A tryptophan in a loop of the target, an acyltransferase from Cyanobacteriota, marks this site. It forms a hydrophobic patch with a tyrosine, an isoleucine and a leucine, flanked by a helix bearing positive charges and by an acidic C-terminal tail. The binder is a nanobody, and both chains are numbered sequentially, without antibody numbering. All structures and binding outcomes here are computed, and none has been tested by experiment.

Target sequence: MRYQISCPGLPLAVYREVAAHLRQVTGVKADLLPQTSQQFDYNQSQVGGLWIEYGETADKVERERVKQILSYYQNRYGAWEEDTSDGEPQLT

Starting nanobody: QVQLVESGGGLVQAGGSLRLSCAASGRTDIINRIGWFRQAPGKERESVAAINWRNGRTHYADSVKGRFTISRDNSKNTVYLQMNSLKPEDTAVYYCAALERFSGSREKDYAYWGQGTQVTVSS

The predicted pose of the binder on its target:
Amino acid sequence: MRYQISCPGLPLAVYREVAAHLRQVTGVKADLLPQTSQQFDYNQSQVGGLWIEYGETADKVERERVKQILSYYQNRYGAWEEDTSDGEPQLT
Amino acid sequence: QVQLVESGGGLVQAGGSLRLSCAASGRTDIINRIGWFRQAPGKERESVAAINWRNGRTHYADSVKGRFTISRDNSKNTVYLQMNSLKPEDTAVYYCAALERFSGSREKDYAYWGQGTQVTVSS
């Protein structure tokens, strides 16, 4: 099951960098979310955010590593917004 | 790190109402989401409602939509579950739980749980 993060105005290149760092963590999958809005907005990023998924081999150490990576980018570029609007788990 | 205390459970007749409270304390700055879950005897625990701690967005299970309302009092670090039009099938132990930021989205990813409060809806 995936969760999603976004940072308003974050450049595509930075999203790609974040995704690449996250993928280096054992058991972690991550990729860019496509822009879902049909509305054109010159000041908005063309990427809707990132999704992140923890696999079976991503335990406490790996999850802490992800938090450290995300904290680094948050300090440089602004707060992450975190949501599950596309992927509400079947159990919730 | 985060402590959660539920209150407000009890016995009520079908069609009645109850309001559950979940008081959060400790490191509340790390919370992403508060969820209410319930478990009836012999059944698996299920999600009921959730509120995003940071932006206030809410989500409800289909079985409670239109009857239950989740809300937050920011001044008290307290989340409420208003339960209206209660049915016997709503009888369960209700738990509040907190999901830490960047920890996933599944029930098993919630690391902080209250002790539970019993809700009993009689016919």
């Amino acid at each position: 099951m995936r969760y999603q993060i976004s940072c308003p105005g974050l450049p595509l290149a930075v999203y790609r960098e974040v995704a690449a760092h996250l993928r280096q963590v054992t058991g972690v999958k991550a990729d860019l979310l496509p822009q879902t809005s049909q509305q054109f907005d010159y000041n908005q990023s063309q990427v809707g955010g990132l999704w992140i998924e923890y696999g079976e081999t991503a335990d406490k150490v790996e999850r802490e590593r992800v938090k450290q990576i995300l904290s680094y980018y948050q300090n440089r570029y602004g707060a992450w917004e975190e949501d599950t609007s596309d992927g509400e788990p079947q159990l919730t | 790190q985060v402590q959660l205390v539920e209150s407000g459970g009890g016995l009520v007749q079908a069609g009645g109402s109850l309001r559950l409270s979940c008081a959060a304390s400790g490191r509340t700055d790390i919370i992403n989401r508060i969820g209410w879950f319930r478990q009836a005897p012999g059944k698996e625990r299920e999600s009921v409602a959730a509120i995003n701690w940071r932006n206030g967005r809410t989500h409800y299970a289909d079985s409670v939509k239109g009857r239950f309302t989740i809300s937050r009092d920011n001044s008290k670090n307290t989340v409420y579950l208003q339960m209206n039009s209660l049915k016997p099938e709503d009888t369960a132990v209700y738990y509040c739980a907190a999901l830490e930021r960047f920890s996933g989205s599944r029930e098993k990813d919630y690391a902080y749980w209250g002790q539970g409060t019993q809700v009993t809806v009689s016919s």

At the outset, Phe102 in the binder's CDR3 lies against target Trp80, Tyr3, Ile5, Lys67, Leu70 and Glu82. Binder Glu100 and Asp109 form salt bridges with target Lys67 and Arg63, respectively, while CDR1 and CDR2 make polar contacts with the beginning of the tail. Each step alters the working design, meaning the best nanobody so far, and is compared with it.

The first step, Ser103→Tyr in CDR3, scores below the starting design. The serine hydrogen-bonds to target Lys67 and, through its backbone, to target Arg63. Tyrosine keeps the backbone bond but gives up the lysine, instead resting against target Arg63 and Glu64 and hydrogen-bonding to the latter. Binder Glu100 also ends up near target Glu64, so repulsion and the lost bond may outweigh the added packing. Ser103 stays.

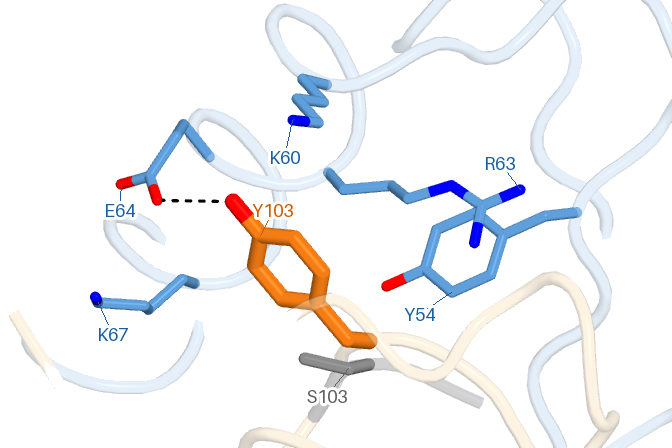
Ser103→Tyr, with the old side chain in gray, the new one in orange, and target residues including Arg63, Glu64 and Lys67 in blue. The close-ups each come from a single predicted structure, whose polar contacts are dashed; some don't hold up in repeat predictions, and the text doesn't count them.

Arg106→Glu, also in CDR3, is expected to enhance affinity. The arginine touches target Met1 but holds a positive charge close to target Arg63. Glutamate keeps the contact with that methionine, adds a hydrogen bond to its backbone and removes this repulsion, which plausibly explains the gain. Elsewhere, binder Arg33 leaves target Thr84 and replaces binder Arg57 in a salt bridge with target Asp83, while binder Lys108 moves near target Arg63. Glu106 enters the working design.

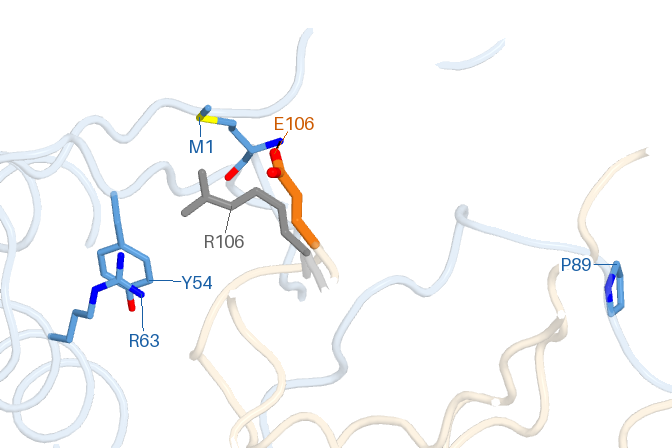
Arg106→Glu beside target Met1, Tyr54 and Arg63.

With Asn52→Arg + Gly56→Ala + Thr58→Pro + Gly104→Ser, computed binding goes down sharply. In the working design, CDR2's Thr58 pairs its backbone with that of target Glu88. Binder Asn52 and Gly56 only graze the tail, and Gly104 in CDR3 brushes target Tyr3 and Tyr54. The variant cannot be placed reliably on the target. Proline restricts the backbone and lacks an amide hydrogen, so it could disrupt the pairing, but any of the swaps may contribute.

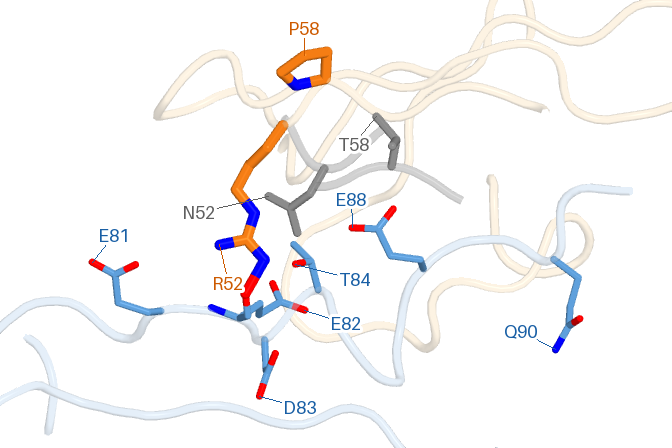
Asn52→Arg and Thr58→Pro with target Glu82, Asp83, Glu88 and Gln90.

Ile51→Val + Asn55→Leu + Gly56→Ser + Ser103→Asn makes the nanobody less likely to bind, by the model. Binder Asn55 hydrogen-bonds to the backbone of target Glu82, whereas leucine merely leans on target Asp83, a poor partner for a hydrocarbon. Binder positions 51 and 56 lose their faint tail contacts, and Arg33 loses its salt bridge. The new Asn103 bonds to target Arg63 and Lys67, which the serine only skims in this working design, but that apparently fails to offset the losses along the tail.

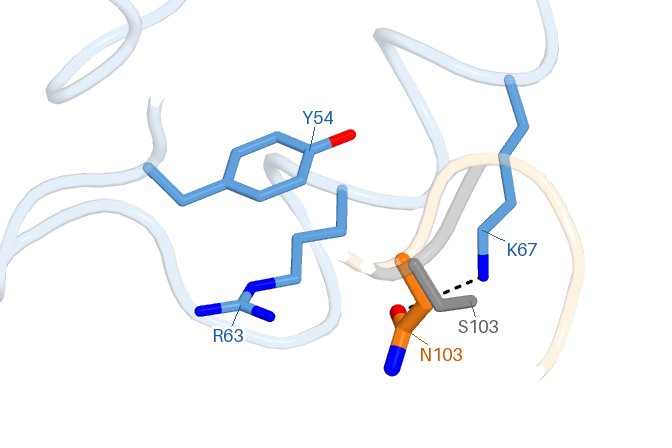
Ser103→Asn near target Tyr54, Arg63 and Lys67.

The single CDR3 swap Phe102→Ile scores far below the working design. Phenylalanine covers the hydrophobic patch around target Trp80, and its backbone hydrogen-bonds to target Tyr3, Tyr54 and Glu82. With isoleucine, no convincing bound arrangement emerges. Hydrophobicity alone thus seems insufficient: a shorter, branched side chain probably cannot fill the space of the flat ring while keeping those backbone bonds aligned.

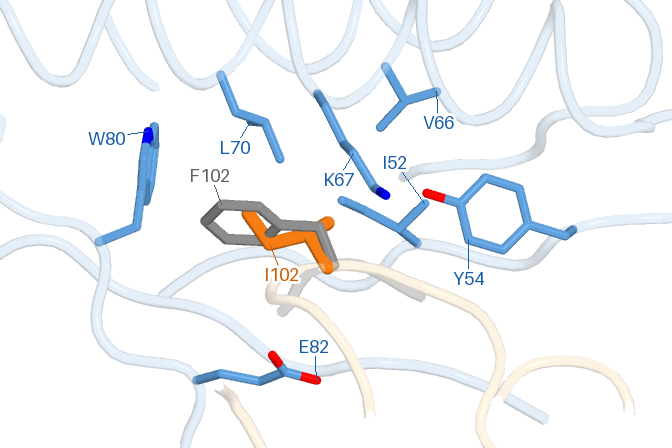
Phe102→Ile among target Tyr54, Lys67, Leu70, Trp80 and Glu82.

Next comes Ile51→Leu + Asn52→His + Gly56→Leu + Thr58→Tyr, all in CDR2, and computed binding goes up. Where asparagine made only glancing contact, His52 sits against target Thr84 and Asp86 and hydrogen-bonds to the aspartate. Leu56 lies against target Gln90 and bonds to it through the binder backbone. Tyr58 retains the backbone pairing with target Glu88 and adds packing against target Glu88 and Gln90, while Leu51 remains as peripheral as the isoleucine.

Other residues adjust too. Binder Asn55 now bonds to target Thr84, and binder Lys108 to the backbone of target Tyr54. Binder Asn32 and Phe102 stop packing against target Glu82 and Lys67, respectively, and binder Arg33 parts from target Asp83. The larger side chains seem to give the tail a surface to settle along, though no single swap can take the credit. All four are carried forward.

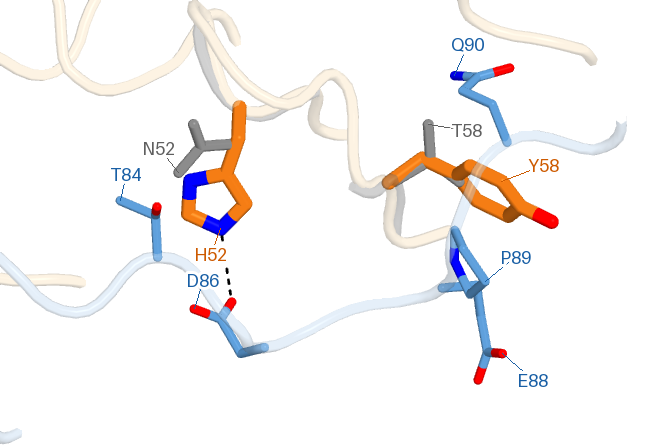
Thr58→Tyr and Asn52→His with target Thr84, Asp86, Glu88 and Gln90, the old binder overlaid on the new pose.

Asn55→Arg + Tyr58→Thr + Phe102→Leu + Asp109→Glu is expected to reduce affinity greatly. The step alters the residues that bond to target Thr84 and Arg63, and it removes aromatic rings from both the tail contact and the hydrophobic patch. The model finds no dependable complex. Given the isoleucine result, losing binder Phe102 is a likely cause, although leucine is not tested alone.

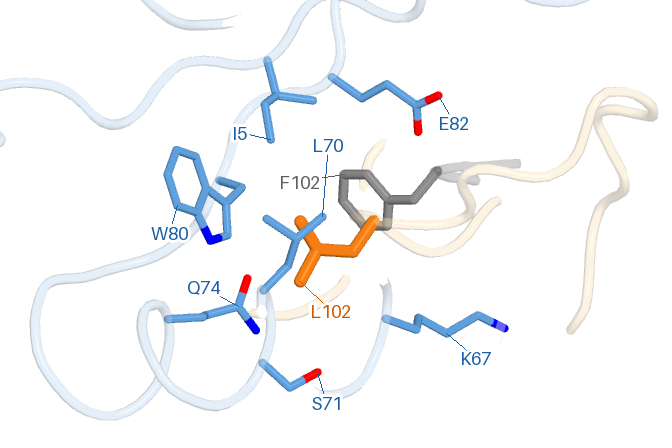
Phe102→Leu facing target Ile5, Leu70 and Trp80.

After His52→Asn + Asn55→Gly + Glu107→Phe + Lys108→Glu, the model rates the nanobody much less likely to bind. Asn52 hydrogen-bonds to target Thr84 but lacks histidine's hold on target Asp86. Gly55 loses the bonds to target Thr84, and Glu108 loses the one to target Tyr54. Binder position 107 has no stable contact before or after. The nanobody shifts, regaining packing on target Lys67 but shedding further bonds to target Glu82, Asp86 and Gln90. This suggests that the polar contacts along the tail depend on one another.

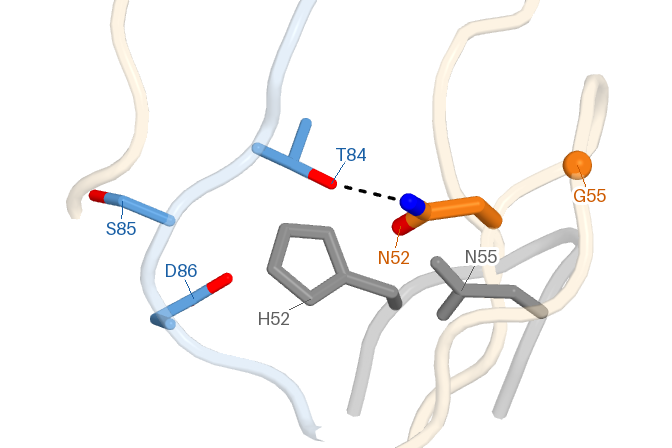
His52→Asn and Asn55→Gly alongside target Thr84, Ser85 and Asp86.

His52→Asn + Asn55→Gly + Leu56→Gly + Tyr58→Thr, confined to CDR2, scores far below the working design. The outgoing residues engage target Thr84, Asp86, Glu88 and Gln90, and none of their smaller replacements keeps a lasting contact. Binder Arg33 and His59 also let go of target Asp86, and binder Arg57 leaves target Pro89. Since the CDR3 sequence is untouched, the tail interface appears to matter a great deal in its own right.

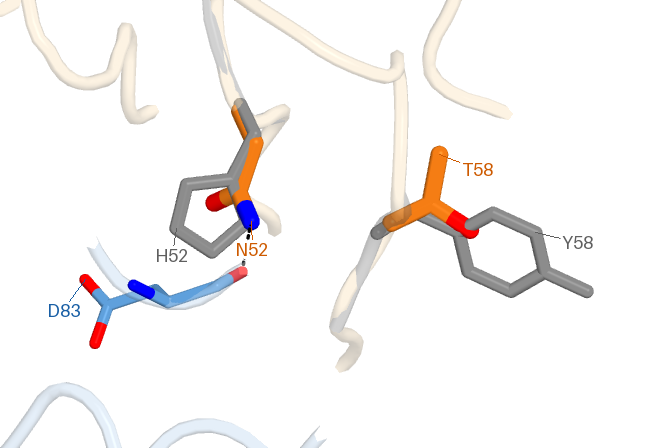
Tyr58→Thr and His52→Asn with target Asp83, the old binder overlaid on the new pose.

Asn55→Met + Glu100→Phe + Glu106→Asp + Lys108→Phe sends computed binding steeply down. Nonpolar side chains replace the binder's partners for target Thr84, Lys67 and Tyr54, and the acid that reaches target Met1 is shortened. These polar surroundings probably suit the replacements poorly, but the variant's placement is too uncertain to show which loss matters most.

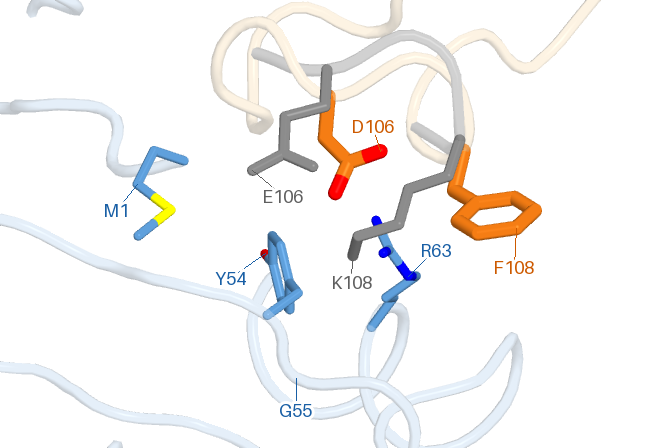
Lys108→Phe and Glu106→Asp near target Met1, Tyr54 and Arg63, with the variant superposed on the earlier pose.

For His52→Tyr + Arg57→Asp + Glu100→Ile + Phe102→Tyr, a large reduction in affinity is expected. Binder Arg57 ordinarily stretches along target Ser85, Gly87, Glu88 and Pro89, bonding to the glycine's backbone, and aspartate would bring negative charge to this acidic stretch. Ile100 cannot form the salt bridge with target Lys67, Tyr102 adds a hydroxyl at the hydrophobic patch, and Tyr52 may not fit against target Asp86 as histidine does. With no trustworthy structure for the variant, each is only a possible cause.

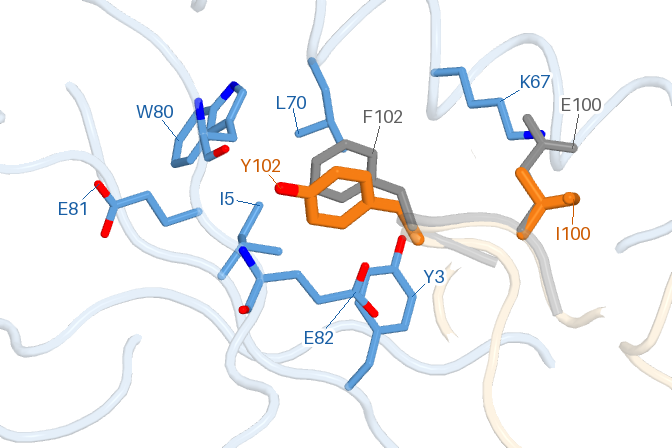
Phe102→Tyr and Glu100→Ile with target Tyr3, Lys67, Leu70 and Trp80, the variant superposed on the earlier pose.

Asn32→Arg + Tyr58→Asn + Ser103→Trp + Ser105→Trp leaves the design far less likely to bind, by the model. Beforehand, Asn32 in CDR1 hydrogen-bonds to target Glu82 and binder Tyr58 supports the tail, while the CDR3 serines sit by target Arg63 and the target's N-terminus. Afterward, no clear binding mode is found. Two tryptophans could crowd the loop carrying Phe102, but their effect cannot be separated from that of the other swaps.

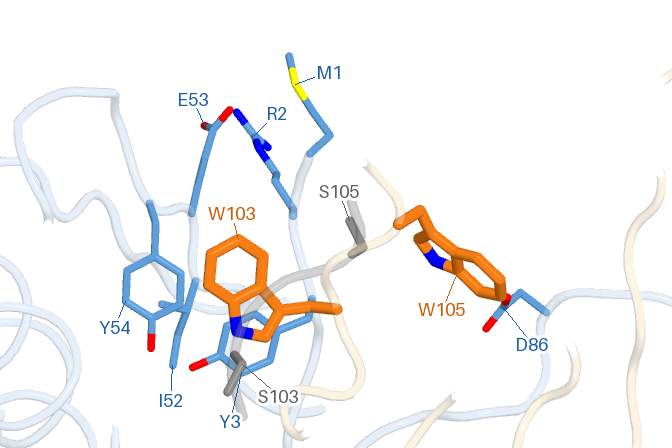
Ser103→Trp and Ser105→Trp near target Met1, Arg2, Tyr3 and Tyr54, with the variant superposed on the earlier pose.

The combination Leu51→Ile + Arg57→Lys + Tyr58→Gly + Gly104→Leu scores far below the working design. Lysine preserves the charge of binder Arg57 but not its broad, flat end group, and glycine removes the ring lying on target Glu88 and Gln90. Binder Gly104 lightly touches target Tyr3, Tyr54 and Glu82, and may need to be small or flexible. Both steps that replace it yield no reliable complex, though both also change binder position 58.

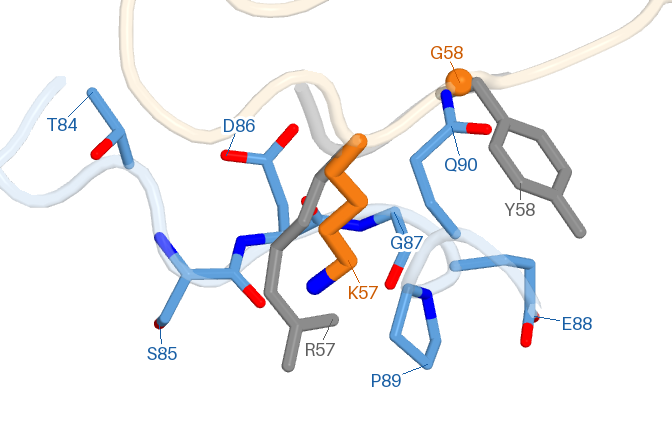
Arg57→Lys and Tyr58→Gly along target Thr84 through Gln90, with the variant superposed on the earlier pose.

With Tyr58→Ala alone, computed binding goes down. Alanine preserves the backbone pairing with target Glu88 but loses the packing against target Glu88 and Gln90. The salt bridge between binder Arg33 and target Asp86 disappears as well. This isolates a contribution from the tyrosine side chain, whose ring presumably helps hold the tail in position for other contacts.

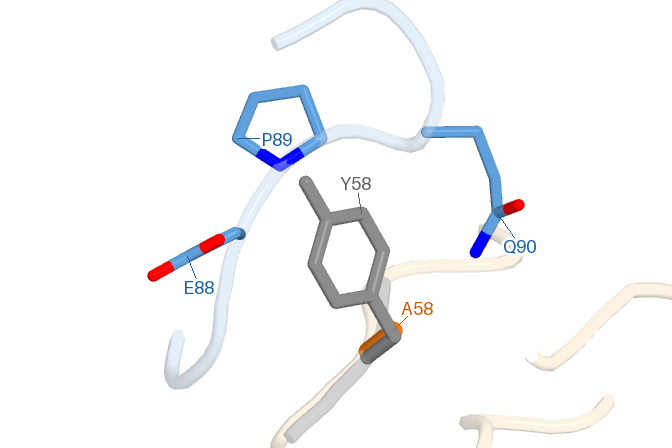
Tyr58→Ala opposite target Glu88, Pro89 and Gln90.

Ser105→Ile in CDR3 scores about level with the working design. Serine hardly reaches target Met1 and Arg2, whereas isoleucine rests on the methionine. The extra contact brings no evident benefit, perhaps because a chain end is mobile and exposed. Ser105 is retained.

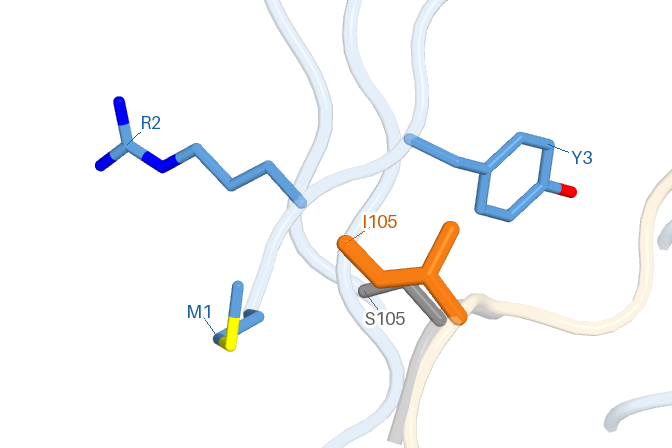
Ser105→Ile beside target Met1, Arg2 and Tyr3.

His52→Asn + Leu56→Gly + Glu106→Arg + Lys108→Glu is expected to reduce affinity substantially. The CDR2 reversions leave only passing contacts with target Glu82 and Gln90. Arg106 gives up target Met1 and again faces the like charge of target Arg63, and Glu108 loses the bond to target Tyr54. The nanobody moves, separating its Arg33 from target Asp86 and its Asn55 from target Thr84. Losses in both loops probably contribute, and the swaps are discarded.

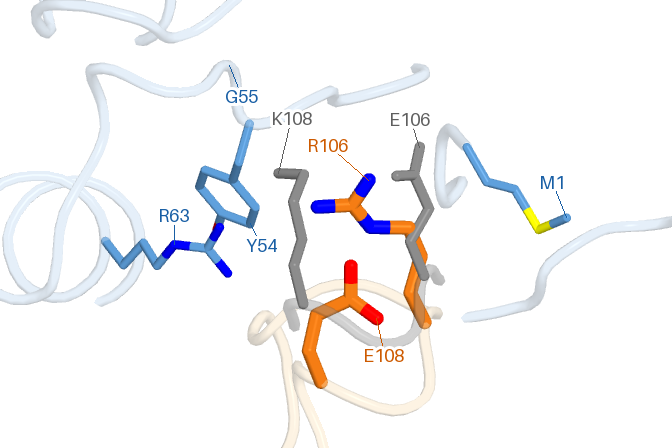
Glu106→Arg and Lys108→Glu with target Met1, Tyr54, Gly55 and Arg63.

The best design overall carries Ile51→Leu + Asn52→His + Gly56→Leu + Thr58→Tyr + Arg106→Glu. It scores far above the starting nanobody, and its interface is predicted with confidence.

Final nanobody: QVQLVESGGGLVQAGGSLRLSCAASGRTDIINRIGWFRQAPGKERESVAALHWRNLRYHYADSVKGRFTISRDNSKNTVYLQMNSLKPEDTAVYYCAALERFSGSEEKDYAYWGQGTQVTVSS

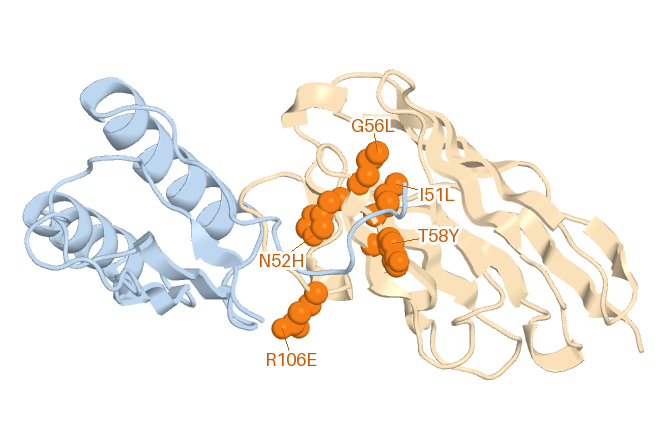
The whole final complex, with the target in pale blue, the binder in pale orange and side chains that differ from the start as orange spheres.

The predictions favor a binder that covers the hydrophobic patch and also supports the acidic tail. In CDR3, that means phenylalanine at position 102 against target Trp80 and glutamate at 106 beside target Met1, both supported by single swaps. The favored design also keeps acids at binder positions 100 and 109 for target Lys67 and Arg63, small residues at 103 and 104, and lysine at 108, although of these only 103 is tested alone.

Along the tail, the predictions favor tyrosine at binder position 58. Evidence from grouped swaps adds the binder's hydrogen-bonding His52 and Asn55, Leu56 for packing and the long, positive Arg57, with Arg33 and His59 also engaging target Asp86. Binder position 105 accepts isoleucine without gain. The changes to avoid are an aliphatic replacement for Phe102, positive charge at 106, a bulky ring at 103, and trimming the CDR2 side chains on which the target's tail rests.